A glutamate on a strand of the Pleurotus inhibitor I9 domain-containing protein marked the site studied here. The starting nanobody cupped it with hydrogen bonds from CDR2, next to a hydrophobic patch of target phenylalanine, isoleucine and leucine side chains. All structures and binding outcomes were computed predictions, not measurements.

Target sequence: MHVGHFIILFKPHVSLPEVKEYAKQILHQGGEITHEFDFIKGFAAALTDQSLQTLQSLRDNDIVDSIEPDQRVTTQG

Starting nanobody: QVQLQESGGGLVQPGGSLRLSCAASGSTFSPDLMGWYRQPPGKQREWVATISLLGRKFYADSVKGRFAISRDNAKNTVYLQMNDLKPEDTAVYYCNALLGNRHSWGQGTQVTVSS

This is the structural model for those sequences.
């Protein structure tokens, strides 16, 4: 069950392969990647409680730069 | 769809400055990402800078320290302050916005840096 839709942006030092591995982790945790960005490191995703906690931990460890609510996508419907 | 209108391009000498503006209309929501791309003569369009809704800023290596992106969410407008301009900055500059997993593009504004 998704808790919302978010824009996730990664720190510059994180490699593109690492970003893709984190996206796979989000999928394994029941999340959904809705859009992958072409030019900056990040993606839009629908997150579960678990996948949101994972990304918050990555932000605390200087891997994720920001987790921002997706303005257009309806949250819990 | 979001409609984007760029302004502020022109001719400037090397070392000079320009400020580009891009206003977004056609939606009640502020875009999640706004940014600037450029297409130099005879080359592919390349990314320049992006700013998120909460103000996180990202720059291509070629412009870091010279360009500054900002946005005014009340006006749904993104700005690009371009300082220390070089001939290689000559390009058509395009505004881009991401809202609802869709990118919208402006028509472009010409920036020419020459003696």

Numbering is sequential along each chain and follows no antibody scheme. Binder S52, L53 and L54 held the glutamate, target E68, while binder L33, Y37, W47 and T50 covered target F37, F39 and I40. CDR1 faced target D70 and Q71, and CDR3 lay against target H35. Each mutant was made from, and compared with, the best design so far, called the incumbent.

D32Y in CDR1 weakened predicted binding. The aspartate had rested against target I7, D70 and Q71 and hydrogen-bonded to the Q71 backbone. Tyrosine removed a like charge beside D70, but the mutant could not be placed reliably, possibly because the ring was too bulky there.

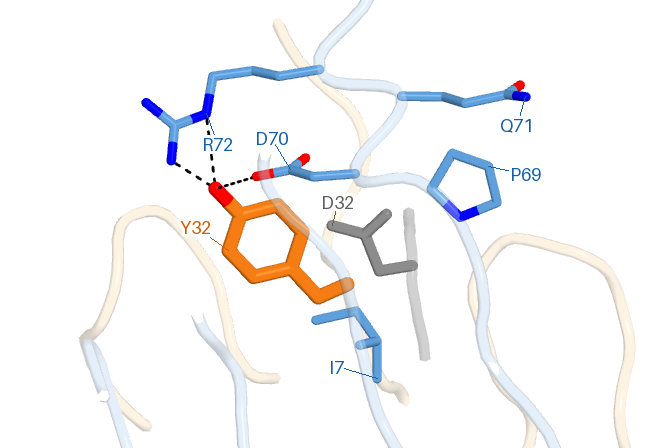
D32Y is shown with the old side chain in gray, the new one in orange, and target I7, D70, Q71 and their neighbours in blue. In every panel, a dashed line is a polar contact in that particular model; the text follows the consensus of the predictions, so the two can differ.

With R56K and F58M together in CDR2, predicted binding was weaker. R56 had formed a salt bridge with target D65 and touched S66, while F58 lay on target L9. The mutant's pose was uncertain. Keeping the charge and hydrophobicity was apparently not enough, although neither mutation could be blamed alone.

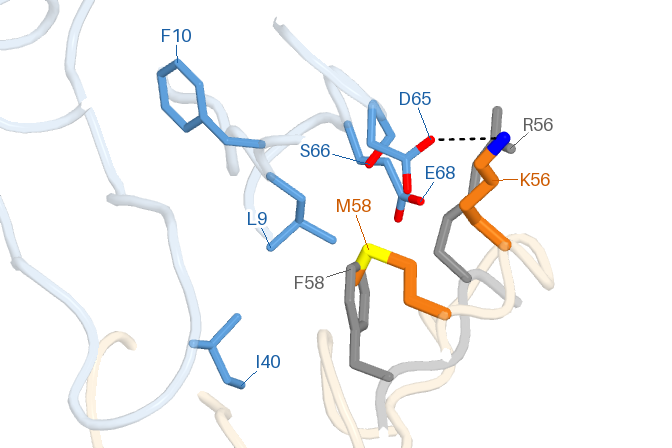
R56K and F58M appear beside target L9, I40, D65 and S66.

Pairing D32E with L54E also gave weaker predicted binding, with no dependable pose. The first mutation kept an acid near target D70, and the second added one where leucine had leaned on target E68. Repulsion was plausible at either position.

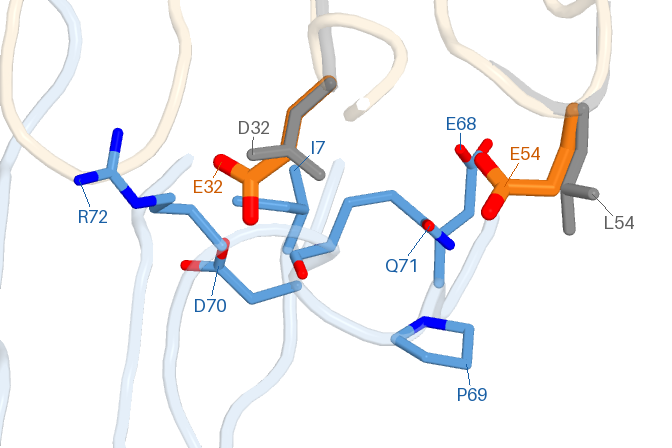
D32E and L54E are laid onto the earlier design's pose, near target E68, D70 and Q71.

S30G in CDR1 left predicted binding about the same and was not kept. Serine and glycine both only grazed target Q71, so there seemed little to lose.

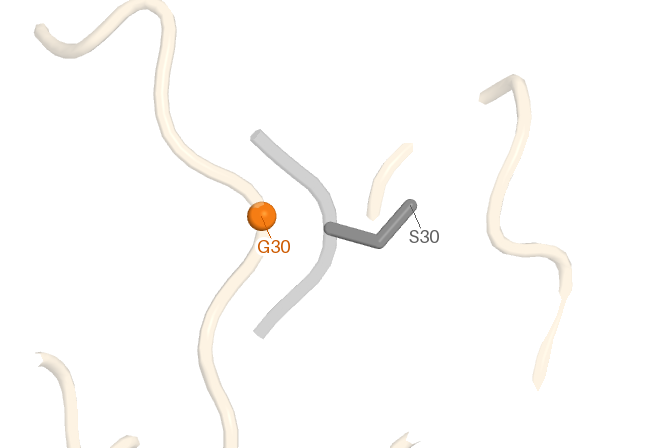
S30G is shown with no target residue close enough to draw.

D32S strengthened predicted binding, and this mutant became the incumbent. Serine retained the contact with target I7 and the bond to the Q71 backbone, and it hydrogen-bonded to target D70 where two acids had faced each other. A small, neutral donor probably suited this spot better than an acid or a large ring. Elsewhere, binder R56 reached target L9, and binder N101 left target H35.

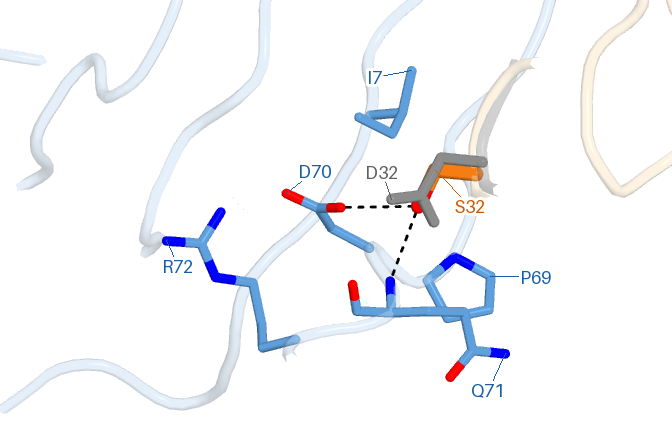
D32S sits among target I7, D70 and Q71.

Predicted binding fell when L33I was combined with L54R. The side chain at binder position 33, in CDR1, kept target F37 but exchanged F39 for I7. Arginine preserved leucine's backbone bond and packing with target E68, but formed no salt bridge, and binder R56 lost target S66. These modest shifts did not reveal which mutation was costly.

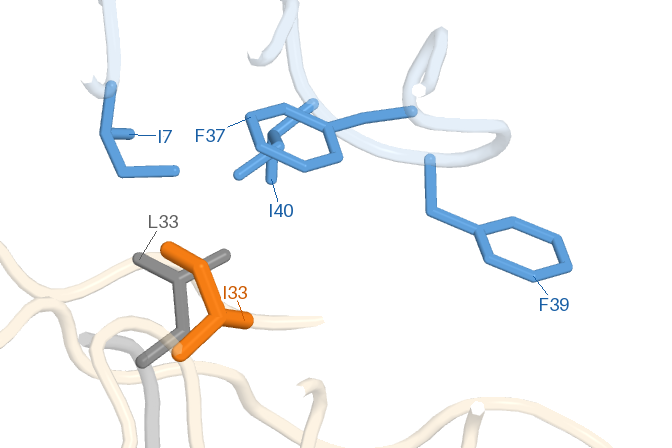
L33I is drawn with target I7, F37, F39 and I40.

F58K made predicted binding much weaker. In the incumbent, the phenylalanine covered target L9 and I40, whereas the mutant had no trustworthy pose. A charged amine was probably a poor replacement for a ring on these aliphatic side chains.

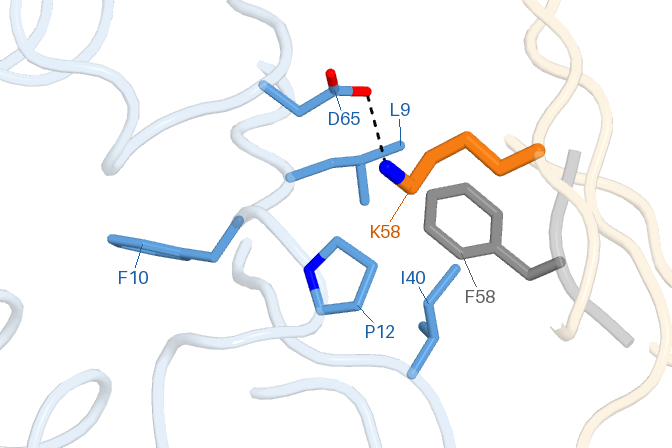
F58K is shown near target L9, I40 and D65.

S52T in CDR2 sharply weakened predicted binding. The serine had hydrogen-bonded to target E68. Threonine also carries a hydroxyl, so its extra methyl may have crowded the loop or turned that hydroxyl away, but the modelled complex was too uncertain to tell.

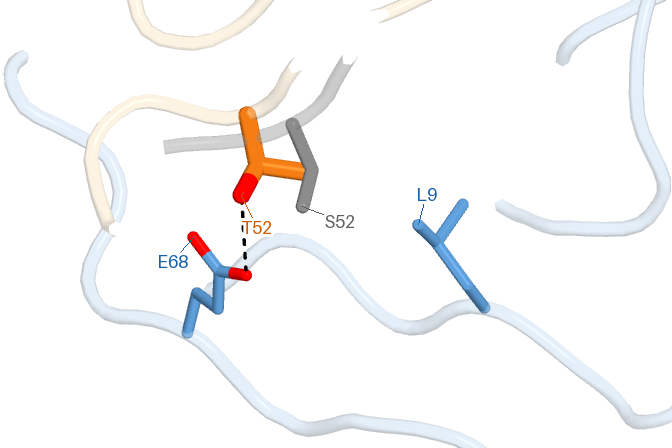
S52T appears with target L9 and E68.

The double mutant S30F, S52T was likewise predicted to bind much more weakly and could not be positioned with confidence. S30 had only skimmed target Q71. Since S52T had caused a large loss alone, disruption at target E68 could account for the result, leaving the effect of phenylalanine unknown.

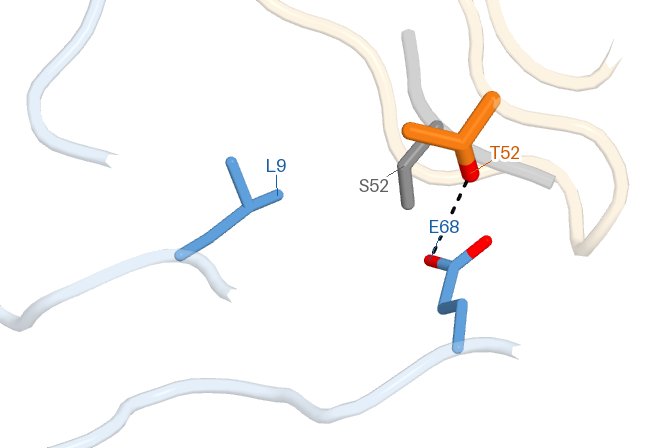
The S52T mutation of this pair is drawn beside target L9 and E68.

R56T lowered predicted binding. Arginine had stretched along target L9, D65 and S66, engaging D65 through both a salt bridge and a hydrogen bond to its backbone. Threonine kept only the L9 contact, which suggested that the reach and charged tip of arginine mattered.

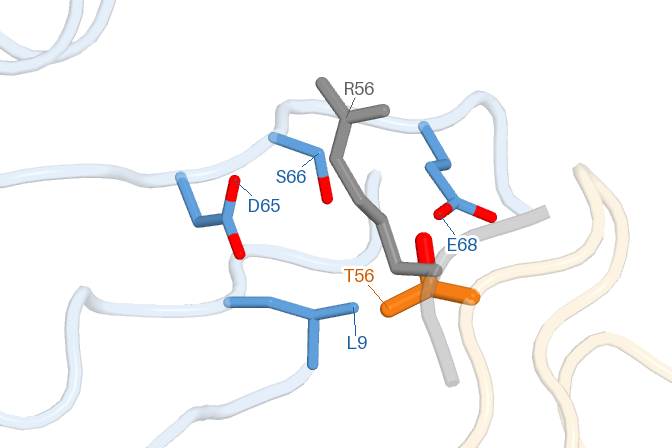
R56T is shown with target L9, D65, S66 and E68.

L33M gave stronger predicted binding and was carried forward. Leucine had touched target F37 and F39, while methionine touched only F37, so the contacts did not explain the gain. An unbranched, flexible chain may have fitted the aromatic surface more easily.

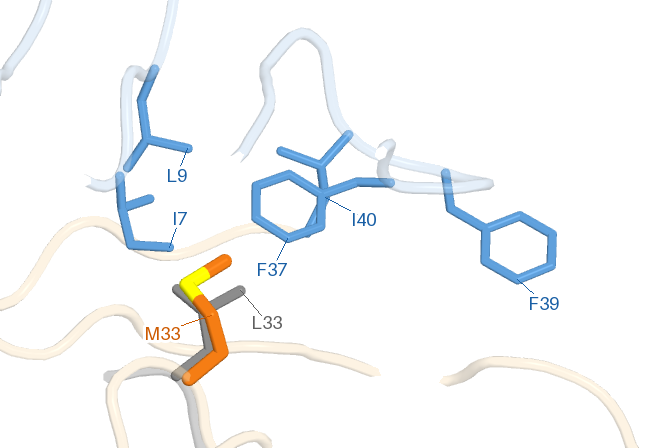
L33M faces target I7, F37, F39 and I40.

After F29H in CDR1, predicted binding was essentially unchanged, and the incumbent stayed. Histidine kept the contact with target Q71 but not R72. Binder L53 and G100 gained contacts with Q71, while binder N101 lost a hydrogen bond to target T34, changes that may have offset one another.

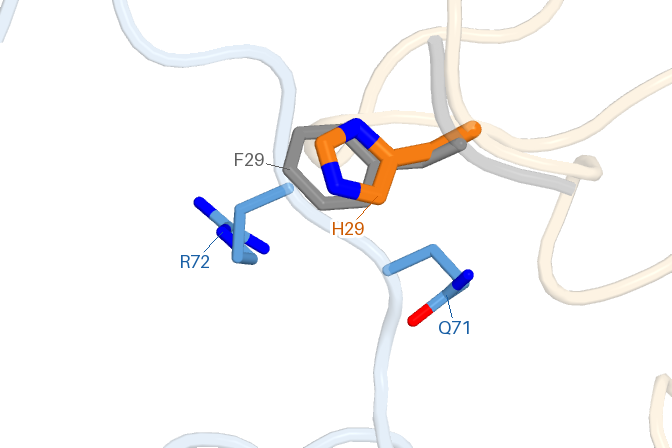
F29H is drawn next to target Q71 and R72.

L98F and H103Y, both in CDR3, made predicted binding much stronger, and both entered the incumbent. Where leucine had met only target F37, phenylalanine spanned target I7, H35, F37 and A44, apparently filling a largely hydrophobic hollow. Tyrosine kept a hydrogen bond to H35 and also lay against it. Target Q71 gained packing from binder L53 and backbone hydrogen bonds from binder S30 and G100, although binder N101 lost its bond to target T34. This mutant alone could not apportion the gain between its mutations.

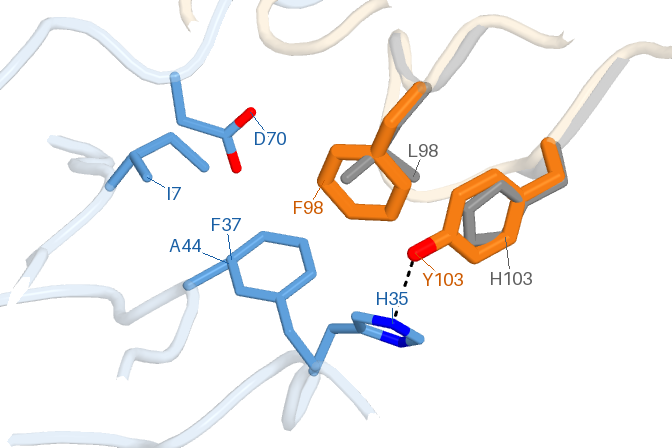
L98F and H103Y appear with target I7, H35, F37 and A44.

Combining S30D with the reversion F98L greatly weakened predicted binding. Leucine again reached only target F37, and aspartate lost the backbone bond that position 30 had made to target Q71. Binder S32, L53 and L99 also lost interactions with Q71, while binder W47 picked up target I40. Either the missing ring or the added acid, or both, could have been responsible.

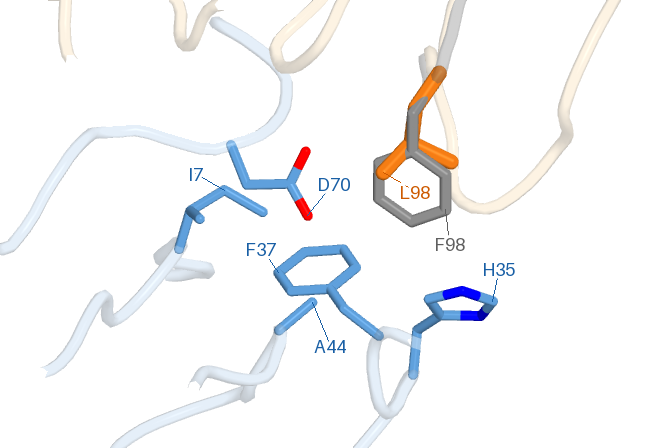
F98L is shown against target I7, H35, F37 and A44.

G100N in CDR3 made little difference to predicted binding and was set aside. Glycine's backbone had hydrogen-bonded to that of target Q71, whereas asparagine merely brushed target Q71, R72 and V73. That bond therefore seemed dispensable.

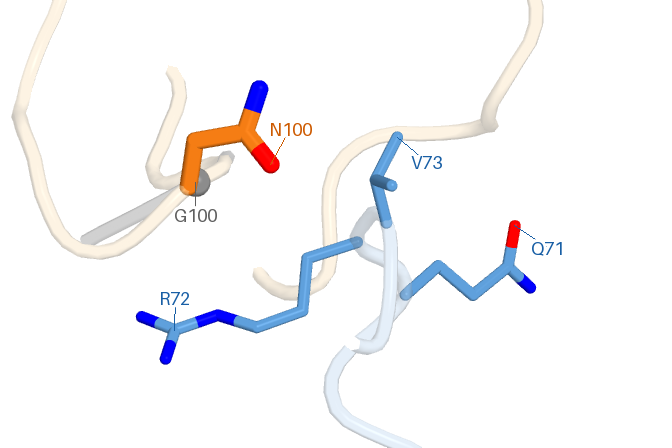
G100N lies near target Q71, R72 and V73.

Predicted binding held steady with Y103N, and the incumbent kept its tyrosine. Asparagine gave up both the hydrogen bond and the close packing with target H35. This tolerance pointed to F98 as the main source of the earlier CDR3 gain, although L98F was never tested alone.

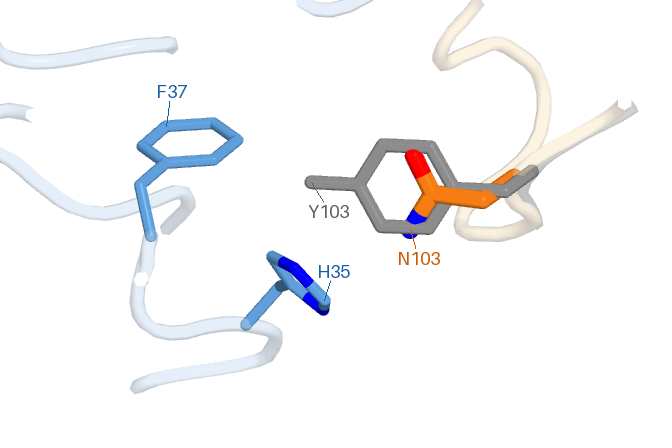
Y103N is drawn with target H35 and F37.

R102D in CDR3 had no clear effect on predicted binding and was not adopted. Neither side chain made a lasting contact with the target, which probably explained why the charge could be reversed.

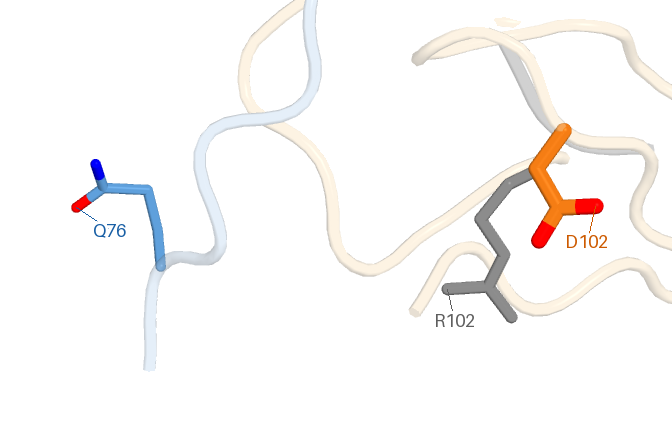
R102D is shown with target Q76.

The best design overall carried D32S, L33M, L98F and H103Y. Its predicted binding was much stronger than that of the starting nanobody, and its interface was modelled with confidence.

Final nanobody: QVQLQESGGGLVQPGGSLRLSCAASGSTFSPSMMGWYRQPPGKQREWVATISLLGRKFYADSVKGRFAISRDNAKNTVYLQMNDLKPEDTAVYYCNAFLGNRYSWGQGTQVTVSS

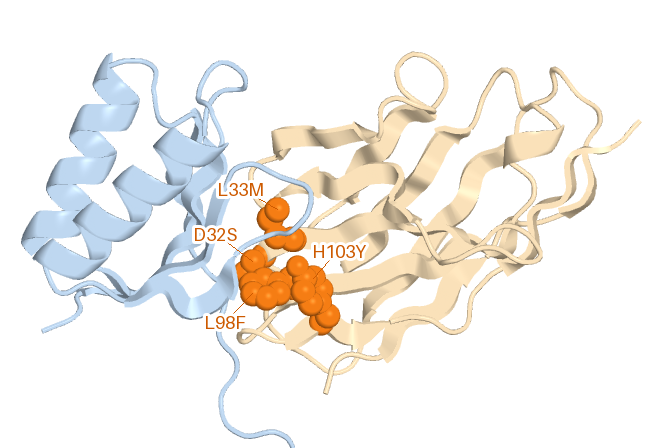
The whole final complex is shown with the target in pale blue, the binder in pale orange, and the side chains changed by D32S, L33M, L98F and H103Y as orange spheres.

Against this target, the predictions favored hydrophobic coverage bordered by closely fitted polar contacts. The preferred hydrophobic residues were phenylalanine at binder position 98 over target I7, H35, F37 and A44, methionine at 33 against target F37, and phenylalanine at 58 over target L9 and I40. Binder Y37, W47 and T50 covered target F39 and I40 but were never varied. The preferred polar residues were serine at binder position 32 for target D70 and Q71, serine at 52 for target E68, and arginine at 56 for target D65. Binder positions 29, 30, 100, 102 and 103 each tolerated the single substitution tried. The predictions disfavored an acid or a large ring at 32, threonine at 52 or 56, and lysine at 58, and charged residues at 54 were suspect, though tested only alongside other mutations.